# Substitutions in a minibinder against KdpE

A leucine set among arginines and a lysine marked the site studied on KdpE, the bacterial KDP operon transcriptional regulatory protein. The binder was a helical miniprotein of 87 residues. All structures and binding changes described here were predicted by a computational model, and none was observed in an experiment.

Target sequence: MGSVCIEIVEGNPHLRSLLGWHLQQLEYRVHQAASIYQAREVFLSQQPTLVILDADLPDGDGIEFCRWLHRQQQPLILMLSARSNEADIVAGLKAGADDYLSKPFGMQEFLARVEALIRRQRTPTAPAYLDYGSLQIDLVQRRVRFQGEFIDLTPQEFSLLYVLAQAGGAALSRSELLRRAWPDAIDNPRTIDTHVLSLRKKVELDPRQPSLIQTIRNVGYRFNMESLKPTVPQSPAKLTKERISHQRSTVSTQRS

Starting binder sequence: MSQKQFMENDARYLINQFTFEWLFDNEDKGITDEETDKIFKKVDKFLNKILALLLKVVPVDESEEKMEKIIEKMVDEHKEELKELLN

The predicted pose of the binder on its target:
Amino acid sequence: MGSVCIEIVEGNPHLRSLLGWHLQQLEYRVHQAASIYQAREVFLSQQPTLVILDADLPDGDGIEFCRWLHRQQQPLILMLSARSNEADIVAGLKAGADDYLSKPFGMQEFLARVEALIRRQRTPTAPAYLDYGSLQIDLVQRRVRFQGEFIDLTPQEFSLLYVLAQAGGAALSRSELLRRAWPDAIDNPRTIDTHVLSLRKKVELDPRQPSLIQTIRNVGYRFNMESLKPTVPQSPAKLTKERISHQRSTVSTQRS
Amino acid sequence: MSQKQFMENDARYLINQFTFEWLFDNEDKGITDEETDKIFKKVDKFLNKILALLLKVVPVDESEEKMEKIIEKMVDEHKEELKELLN
């Protein structure tokens, strides 16, 4: 059983060691950093599930490092800070922290918040890099390569593509897509259709005949990874023309 | 899934398929993402009208296969209204 990896970024050596010891007693794999510079190196090498991050660090602003971590998409972030005013708390949460804990705090409260964050993340995770041949999705870099070229997706388009791909071919309703791709948005499920249109323009070989992001009648949308496999090139023998008109009626089996 | 939800999902599928085709056919008009969202808002209101009509004519215990045919007919009968709405 792989233990959960936690990174502690805290300048105070006594607090850093105390937090580390308690987390290790709960059988977490713990890495410590005293500065943002160290923290970046630890993050890139260890890929922690949770980063516990002091807002005040000797080499910079922890809130700015929180933004950097958030852009990586991977870690949960618990901010610690003596900055207890509302504006600083809001700034940390807007920077991407999943929770904020004001100093001074009790150890049992700290441990309870850590366990709660990790429990919410312990659903099975998709890989950070998905490779379907002509399409690659990099969750860490939030980059997509299609037919060998990097393509520019908006954050909404990337999240939608990733959620569809993560579902592994299962059809997802508009409400499920909204909830999974934009959990914090106050938005109407119909906006999924807008983003599907935009996404198809960028990742379909023919957006008018979408094969990758399929509409499933009575359900919603699915990701069809089979469309990304190269077909065997037919040498110069002509394609049989009569097959094309019949294939649309048999696609209905994908509605269930 | 309730009968109402089935009809909504199926009608939306047909209406959105037509709307996607219209948007692609009119791609050269420079329709922005913001304008596209407004179009889907109009389409959603049209869908609600179609759903209200379907609730009046579809029997309570009708089979899904027969519901699909009724829905297809209803949407087809109102296609000109949808075209005018998109213009």
């Amino acid at each position: 059983m792989g233990s959960v990896c936690i990174e502690i970024v805290e300048g105070n050596p006594h607090l850093r060691s105390l937090l580390g010891w308690h987390l290790q007693q709960l059988e977490y794999r713990v890495h410590q950093a005293a500065s943002i510079y160290q923290a970046r190196e630890v993050f890139l090498s260890q890929q922690p599930t949770l980063v516990i991050l002091d807002a005040d660090l000797p080499d910079g602003d922890g809130i700015e490092f929180c933004r950097w971590l958030h852009r990586q998409q991977q870690p949960l972030i618990l901010m610690l800070s003596a900055r207890s005013n509302e504006a600083d708390i809001v700034a940390g949460l807007k920077a991407g922290a999943d929770d904020y804990l004001s100093k001074p705090f009790g150890m049992q409260e700290f441990l309870a918040r850590v366990e709660a964050l990790i429990r919410r993340q312990r659903t099975p995770t998709a890989p950070a890099y998905l490779d379907y041949g002509s399409l690659q999705i990099d969750l860490v870099q939030r980059r997509v390569r299609f037919q060998g070229e990097f393509i520019d997706l908006t954050p909404q388009e990337f999240s939608l593509l990733y959620v569809l791909a993560q579902a592994g071919g299962a059809a997802l309703s508009r409400s499920e897509l909204l909830r999974r791709a934009w959990p914090d948005a106050i938005d109407n499920p119909r906006t999924i259709d807008t983003h599907v249109l935009s996404l198809r323009k960028k990742v379909e070989l023919d957006p008018r005949q979408p094969s990758l992001i399929q509409t499933i009648r009575n359900v919603g949308y699915r990701f069809n990874m089979e469309s990304l496999k190269p077909t065997v090139p037919q040498s110069p023998a002509k394609l049989t023309k009569e097959r094309i008109s019949h294939q649309r009626s048999t696609v209905s089996t994908q509605r269930s | 899934m309730s009968q109402k939800q089935f009809m909504e999902n199926d009608a939306r599928y047909l209406i959105n398929q037509f709307t996607f085709e219209w948007l692609f056919d009119n791609e050269d008009k420079g329709i922005t993402d913001e304008e596209t969202d407004k179009i889907f808002k109009k389409v959603d209101k049209f869908l609600n009208k179609i759903l209200a009509l379907l609730l009046k004519v579809v029997p309570v215990d009708e089979s899904e296969e027969k519901m699909e045919k009724i829905i297809e007919k209803m949407v087809d009968e109102h296609k000109e209204e949808l075209k005018e709405l998109l213009n």

In the starting model, the binder's first helix ran from the target's Arg217 and Asn218, past Leu197, to Arg208. The second helix lay against the target's Arg190 and Thr194, and the third reached Arg217. Each variant was made from, and compared with, the best design up to that point, called the parent sequence.

## R12Y and Q17E

On the binder's first helix, Arg12 rested against the like-charged target Arg174, while Gln17 had no lasting contact. Following R12Y and Q17E, predicted binding to the target was enhanced, and both substitutions were carried forward.

Tyr12 hydrogen-bonded to the target's Arg174, Arg190 and Asp193 and lay against both arginines. Glu17 formed a salt bridge with target Arg200 and a hydrogen bond to Thr215. Removing a positive charge and adding a negative one plausibly suited this basic surface, although their contributions could not be separated.

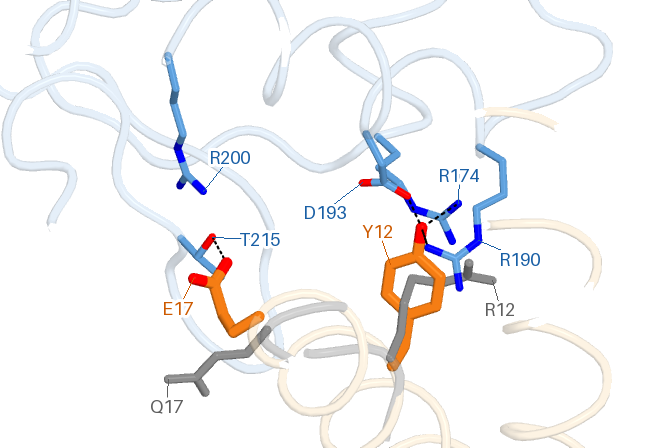
R12Y and Q17E with target Arg174, Arg190, Asp193, Arg200 and Thr215, showing old side chains in gray, new ones in orange and target residues in blue. These views use one predicted model apiece and draw its polar contacts as dashes; the text follows the consensus of the predictions, so the two can differ.

## F24I

Farther along the first helix, binder Phe24 touched the target's Leu197, Lys201, Pro207 and Arg208. For this binder, F24I was predicted to help binding, and it joined the parent sequence.

Ile24 kept all these partners except Lys201, which now met binder Glu27. A smaller, branched hydrophobic side chain may have fitted between the target's helix and loop more comfortably than a ring.

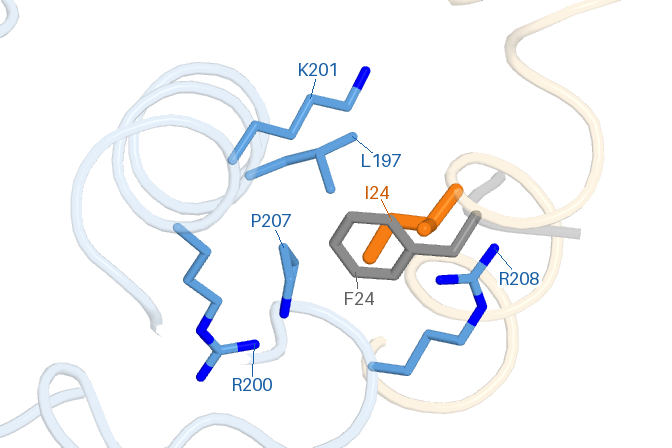
F24I with target Leu197, Arg200, Lys201, Pro207 and Arg208.

## D10Y and E17L

Binder Asp10 formed a salt bridge with target Arg217, and binder Glu17 paired with target Arg200 and Thr215. Predicted engagement of the target by the D10Y/E17L variant waned sharply, so the parent sequence was retained.

The model could not place this variant reliably, leaving its contacts unknown. Losing both salt bridges was a likely cause, but neither substitution could be blamed individually.

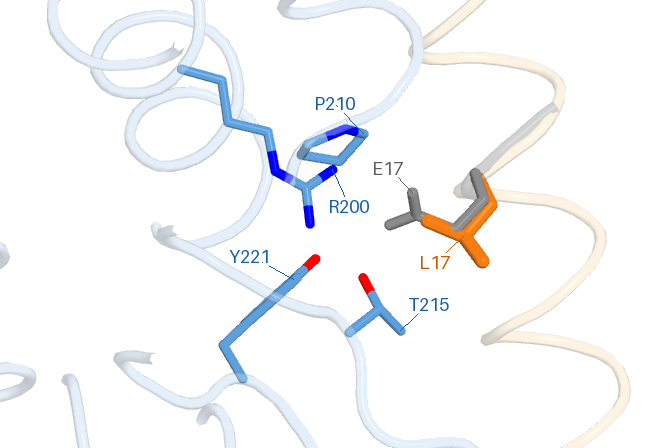
E17L, with the variant laid onto the earlier design's pose, beside target Arg200, Pro210, Thr215 and Tyr221.

## N16T

Midway along the first helix, binder Asn16 hydrogen-bonded to the target's Arg190, Asp193 and Tyr221. According to the model, N16T likely favored complex formation, and it was kept.

Thr16 retained the bond to Arg190 and rested against Asp193, while binder Phe40 regained a contact with target Thr194. The gain came despite lost hydrogen bonds, so the contacts did not readily explain it. The compact side chain perhaps let neighboring residues settle better.

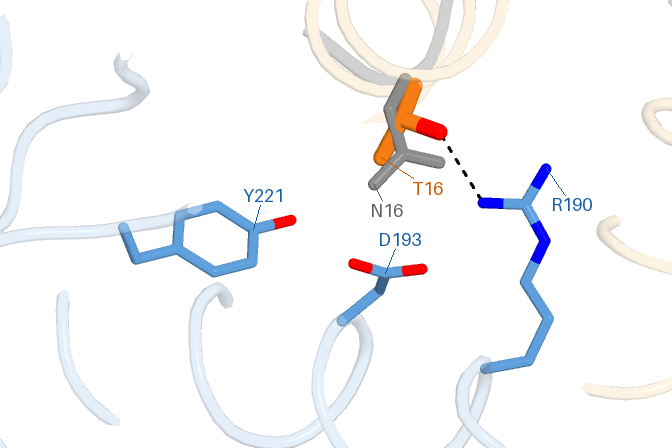
N16T, with the old binder laid onto the new pose, beside target Arg190, Asp193 and Tyr221.

## D25K

Binder Asp25, toward the end of the first helix, made a salt bridge with Arg208 in a target loop. Following D25K, computed binding was reduced, and Asp25 stayed.

Lys25 only grazed Arg208. The reversal replaced an attractive pair with like charges, which probably accounted for the loss.

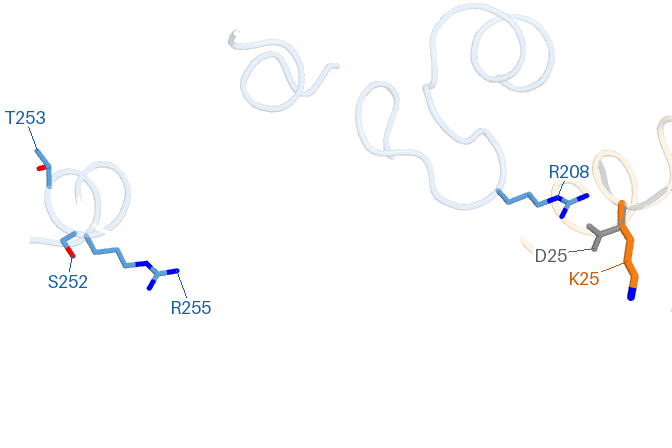
D25K with target Arg208, Ser252, Thr253 and Arg255.

## E35D and L55E

Neither Glu35 nor Leu55, both on the binder's second helix, touched the target consistently. Together, E35D and L55E were predicted to hinder binding severely, and the variant was dropped.

The new residues made no stable contact either, yet the binder shifted and its Tyr12 lost hydrogen bonds to target Arg174 and Arg190. The effect was presumably indirect. A charge in place of leucine might, for example, have disturbed the packing of the binder's own helices.

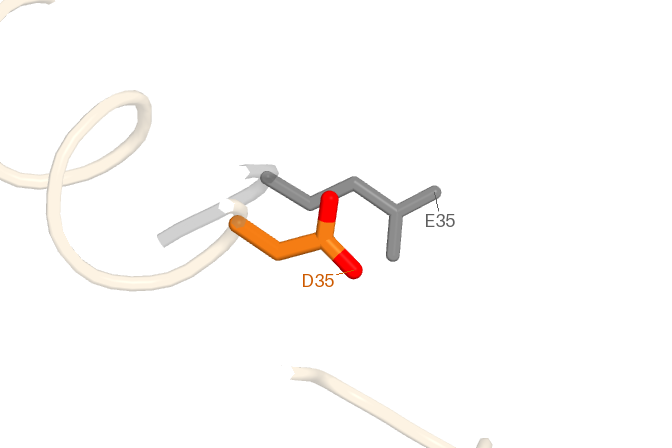
E35D, with no target residue close enough to be drawn.

## F40M, D44A and K79N

On the binder's second helix, Phe40 lay against target Arg190 and Thr194, and Asp44 formed a salt bridge with the same arginine. Lys79, on its third helix, had no regular target partner. Modelled engagement of the target by the F40M/D44A/K79N variant fell steeply, and the parent sequence stood.

None of the new residues held on to the target, and binder Thr16 lost its hydrogen bond to Arg190. Dismantling the contacts around that arginine seemed the likeliest cause, though the substitutions were not tested singly.

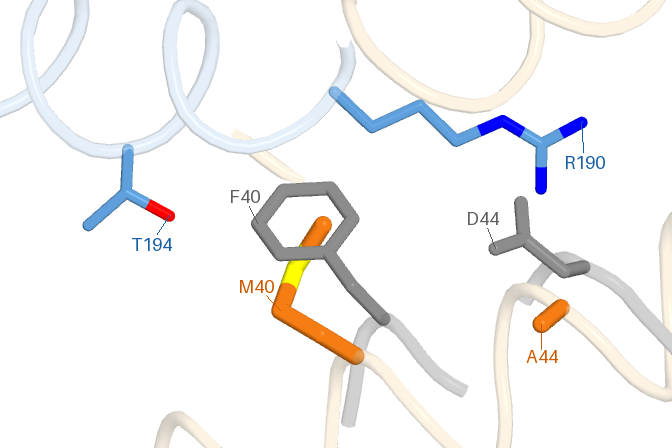
F40M and D44A with target Arg190 and Thr194.

## Y13V, T16Q and I24Y

Binder Tyr13 nestled among target Arg174, Thr215 and the stretch from Asn218 to Tyr221, hydrogen-bonding to the Val219 backbone. Binder Thr16 met target Arg190 and Asp193, and binder Ile24 met target Leu197, Pro207 and Arg208. In the model, Y13V, T16Q and I24Y together strongly disfavored complex formation, and none was kept.

The pose moved, and Val13 touched only target Arg217. Gln16 hydrogen-bonded to the same partners as the earlier asparagine, while Tyr24 bonded to the Leu197 backbone. The loss may have reflected the vacated Tyr13 contacts, or renewed bulk at two positions where smaller residues had fared better.

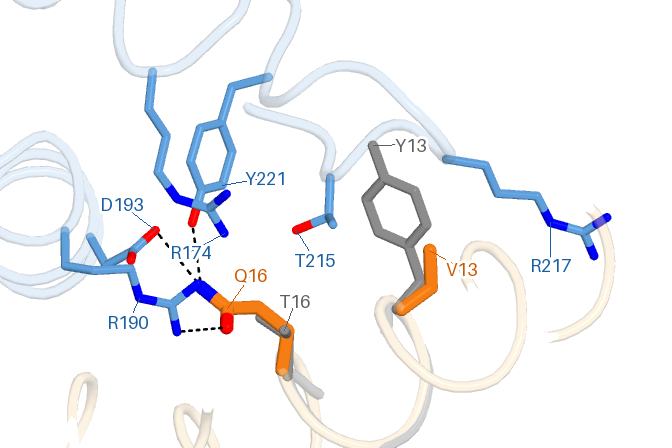
Y13V and T16Q, with the old binder laid onto the new pose, beside target Arg174, Arg190, Asp193, Thr215, Arg217 and Tyr221.

## L14I

Binder Leu14, on the first helix, had no persistent target contact. Following L14I, predicted binding was essentially unaltered, and Leu14 remained.

Ile14 leaned on target Arg217, but this contact from a similarly hydrophobic side chain apparently added little.

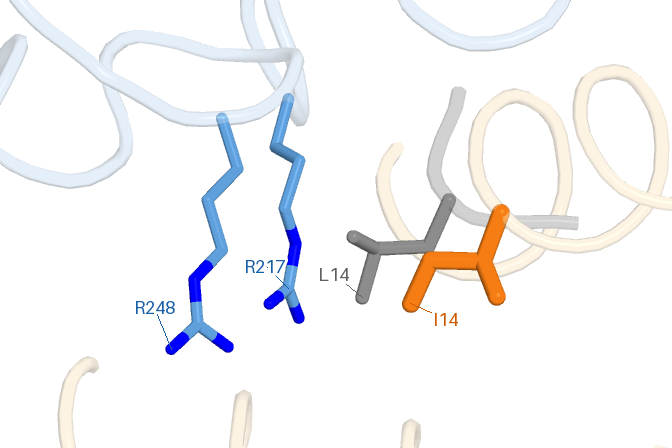
L14I with target Arg217 and Arg248.

## I24R

Binder Ile24 sat against the target's Leu197, Pro207 and Arg208. For this binder, I24R was predicted to hinder binding greatly, and it was discarded.

Arg24 hydrogen-bonded to the Arg208 backbone but gave up Leu197 and Pro207, and it brought a positive charge close to target Arg200. Repulsion and lost hydrophobic packing probably outweighed the new bond.

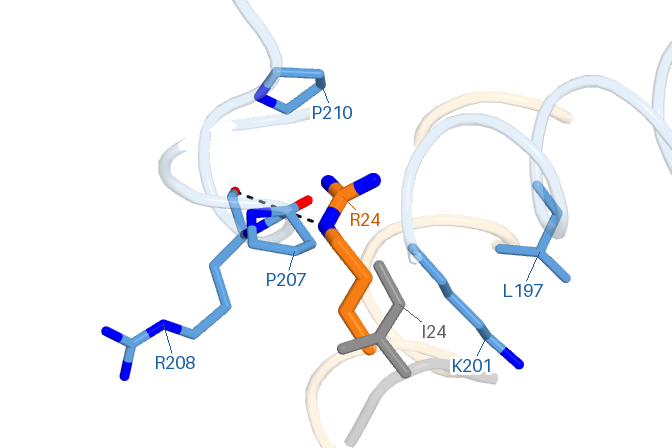
I24R with target Leu197, Lys201, Pro207, Arg208 and Pro210.

## Y12D

Binder Tyr12 both touched and hydrogen-bonded to target Arg174, Arg190 and Asp193. Computed engagement of the target by the Y12D variant persisted almost unchanged, so the parent sequence kept Tyr12.

In a shifted pose, Asp12 formed salt bridges with both arginines. Charge pairing seemingly made up for the lost ring, suggesting two workable ways to meet a spot where the original arginine had faced a like charge.

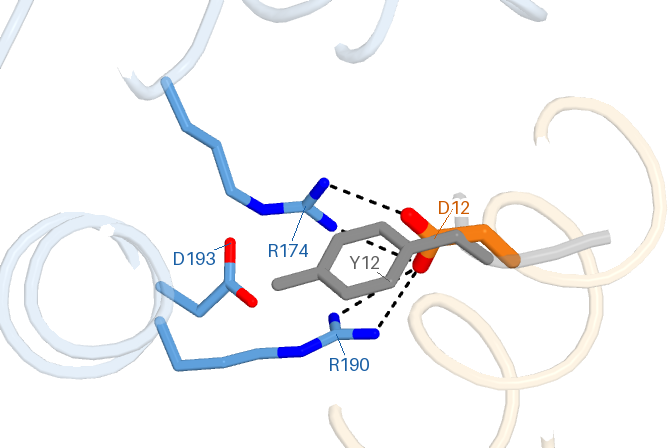
Y12D with target Arg174, Arg190 and Asp193.

## E21Q

Binder Glu21, on the first helix, merely brushed target Arg255. By the model's estimate, E21Q likely disfavored complex formation, and it was not carried forward.

Gln21 rested on target Arg208, and binder Phe40 lost touch with target Thr194. These small changes offered no clear explanation, although the glutamate may have attracted the basic surface from a distance.

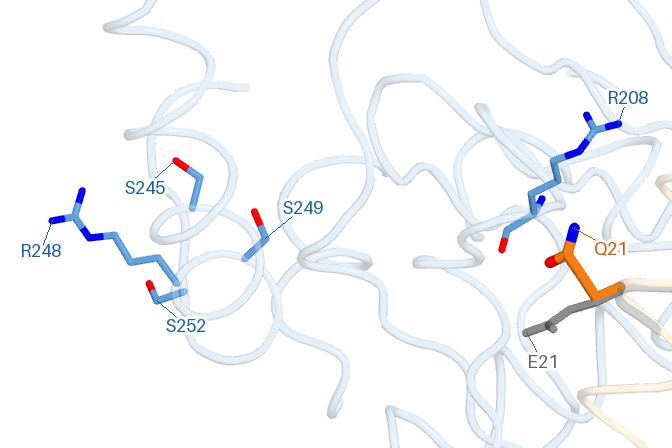
E21Q with target Arg208, Ser245, Arg248, Ser249 and Ser252.

## M1N, F40S and E68W

The binder's terminal Met1 lightly touched target Asn218, and its Phe40 covered target Arg190 and Thr194. Its third-helix Glu68 met target Arg217 through packing and a backbone hydrogen bond. Following M1N, F40S and E68W, predicted binding was greatly reduced, and the parent sequence was unchanged.

No trustworthy arrangement of the complex emerged. Removal of Phe40 had again accompanied a large loss, but again alongside other substitutions, and a bulky tryptophan near Arg217 could also have contributed.

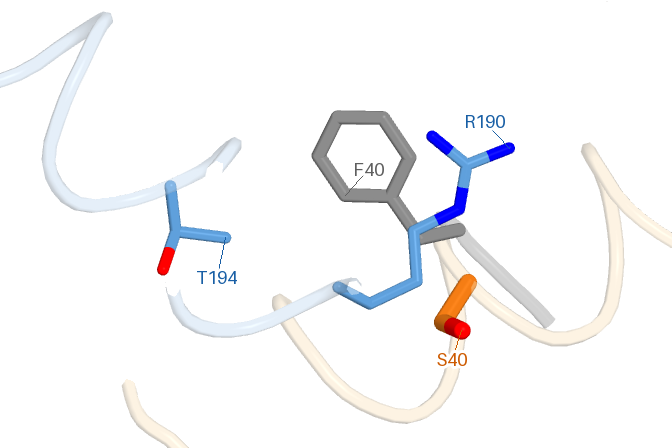
F40S, with the variant laid onto the earlier design's pose, beside target Arg190 and Thr194.

## Y13D, F20M and T36I

Binder Tyr13 lay among target Arg174, Thr215 and Asn218 through Tyr221. Binder Phe20 touched target Asp193, Leu197 and Arg200, while Thr36 on the binder's second helix skimmed target Thr194. Together, Y13D, F20M and T36I were predicted to help binding, and all three entered the parent sequence.

Asp13 formed a salt bridge with target Arg174, hydrogen-bonded to the Asn218 backbone and touched Thr215 and Arg217. Met20 lay across target Asp193, Val196 and Leu197, whereas Ile36 made only glancing contacts with Thr194 and Leu197. Unlike the earlier valine, aspartate may have compensated for the missing ring with a charge pair, and flexible methionine may have suited the hydrophobic patch. No single substitution could be credited.

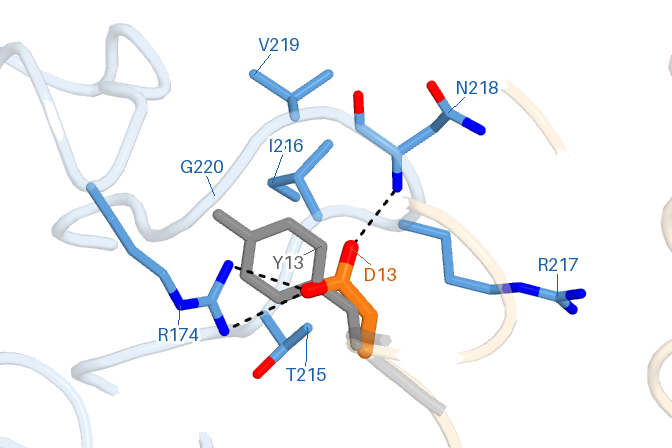
Y13D with target Arg174, Thr215, Ile216, Arg217, Asn218, Val219 and Gly220.

## F6Y

Early in the first helix, binder Phe6 rested on target Asn218 and made a backbone hydrogen bond to it. Predicted engagement of the target by the F6Y variant stayed about level, and Phe6 was retained.

Tyr6 made the same contacts, so its added hydroxyl apparently contributed little.

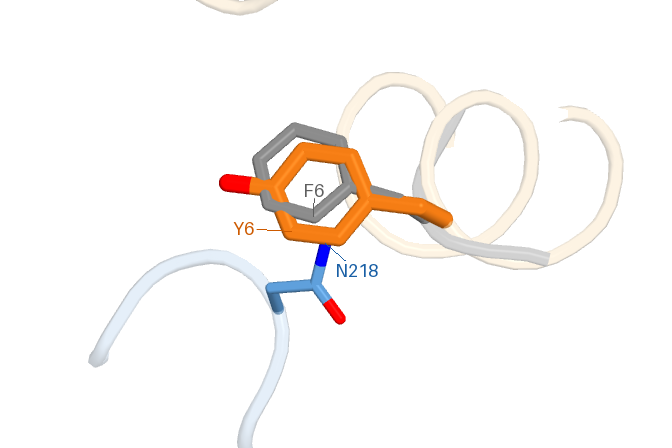
F6Y with target Asn218.

## L14I and E35D

Binder Leu14 by now touched target Arg217, while binder Glu35 still lacked a steady partner. In the model, L14I and E35D likely left complex formation unaffected, and neither was adopted.

Ile14 kept the Arg217 contact, and Asp35 gained none. This tolerance pointed to L55E as the likelier cause of the earlier E35D/L55E loss, although the parent sequence had since changed.

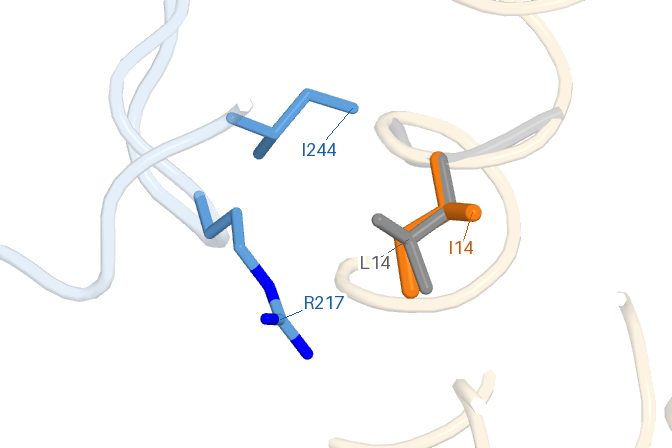
L14I, with the old binder laid onto the new pose, beside target Arg217 and Ile244.

## The resulting design

The best design overall carried R12Y, Y13D, N16T, Q17E, F20M, F24I and T36I. It was predicted to bind far better than the starting sequence, and its interface was modelled with confidence.

Final binder sequence: MSQKQFMENDAYDLITEFTMEWLIDNEDKGITDEEIDKIFKKVDKFLNKILALLLKVVPVDESEEKMEKIIEKMVDEHKEELKELLN

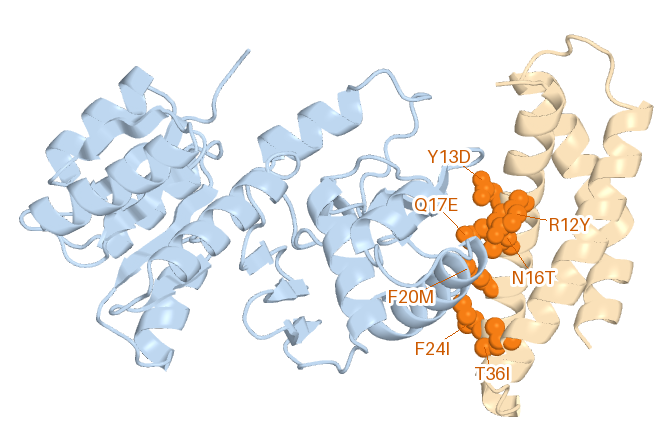
The whole final complex, with the target in pale blue, the binder in pale orange and side chains that differ from the start as orange spheres.

## What the predictions favored

The predictions favored a binder whose acidic side chains met the target's arginines. Along the binder's first helix, Asp10, Asp13, Glu17 and Asp25 paired with target Arg217, Arg174, Arg200 and Arg208, respectively. From the other helices, binder Asp44 reached target Arg190 and binder Glu72 reached target Arg217. Binder position 12 accepted tyrosine or aspartate, position 16 did better with threonine than asparagine, and position 21 preferred glutamate to glutamine.

Around target Leu197, the favored design used nonaromatic hydrophobic side chains at binder positions 20, 23 and 24, with the clearest evidence for Ile24. It also kept binder Phe40 against target Arg190 and Thr194. Conservative substitutions at binder positions 6, 14 and 35 made little difference.

The predictions argued against positive charge near the target's arginines, especially at binder positions 24 and 25. Less directly, the combined variants warned against removing the binder's salt-bridging acids, replacing Phe40 or putting a charge in place of Leu55. Extra hydrogen bonds alone were no reliable guide to better predicted binding.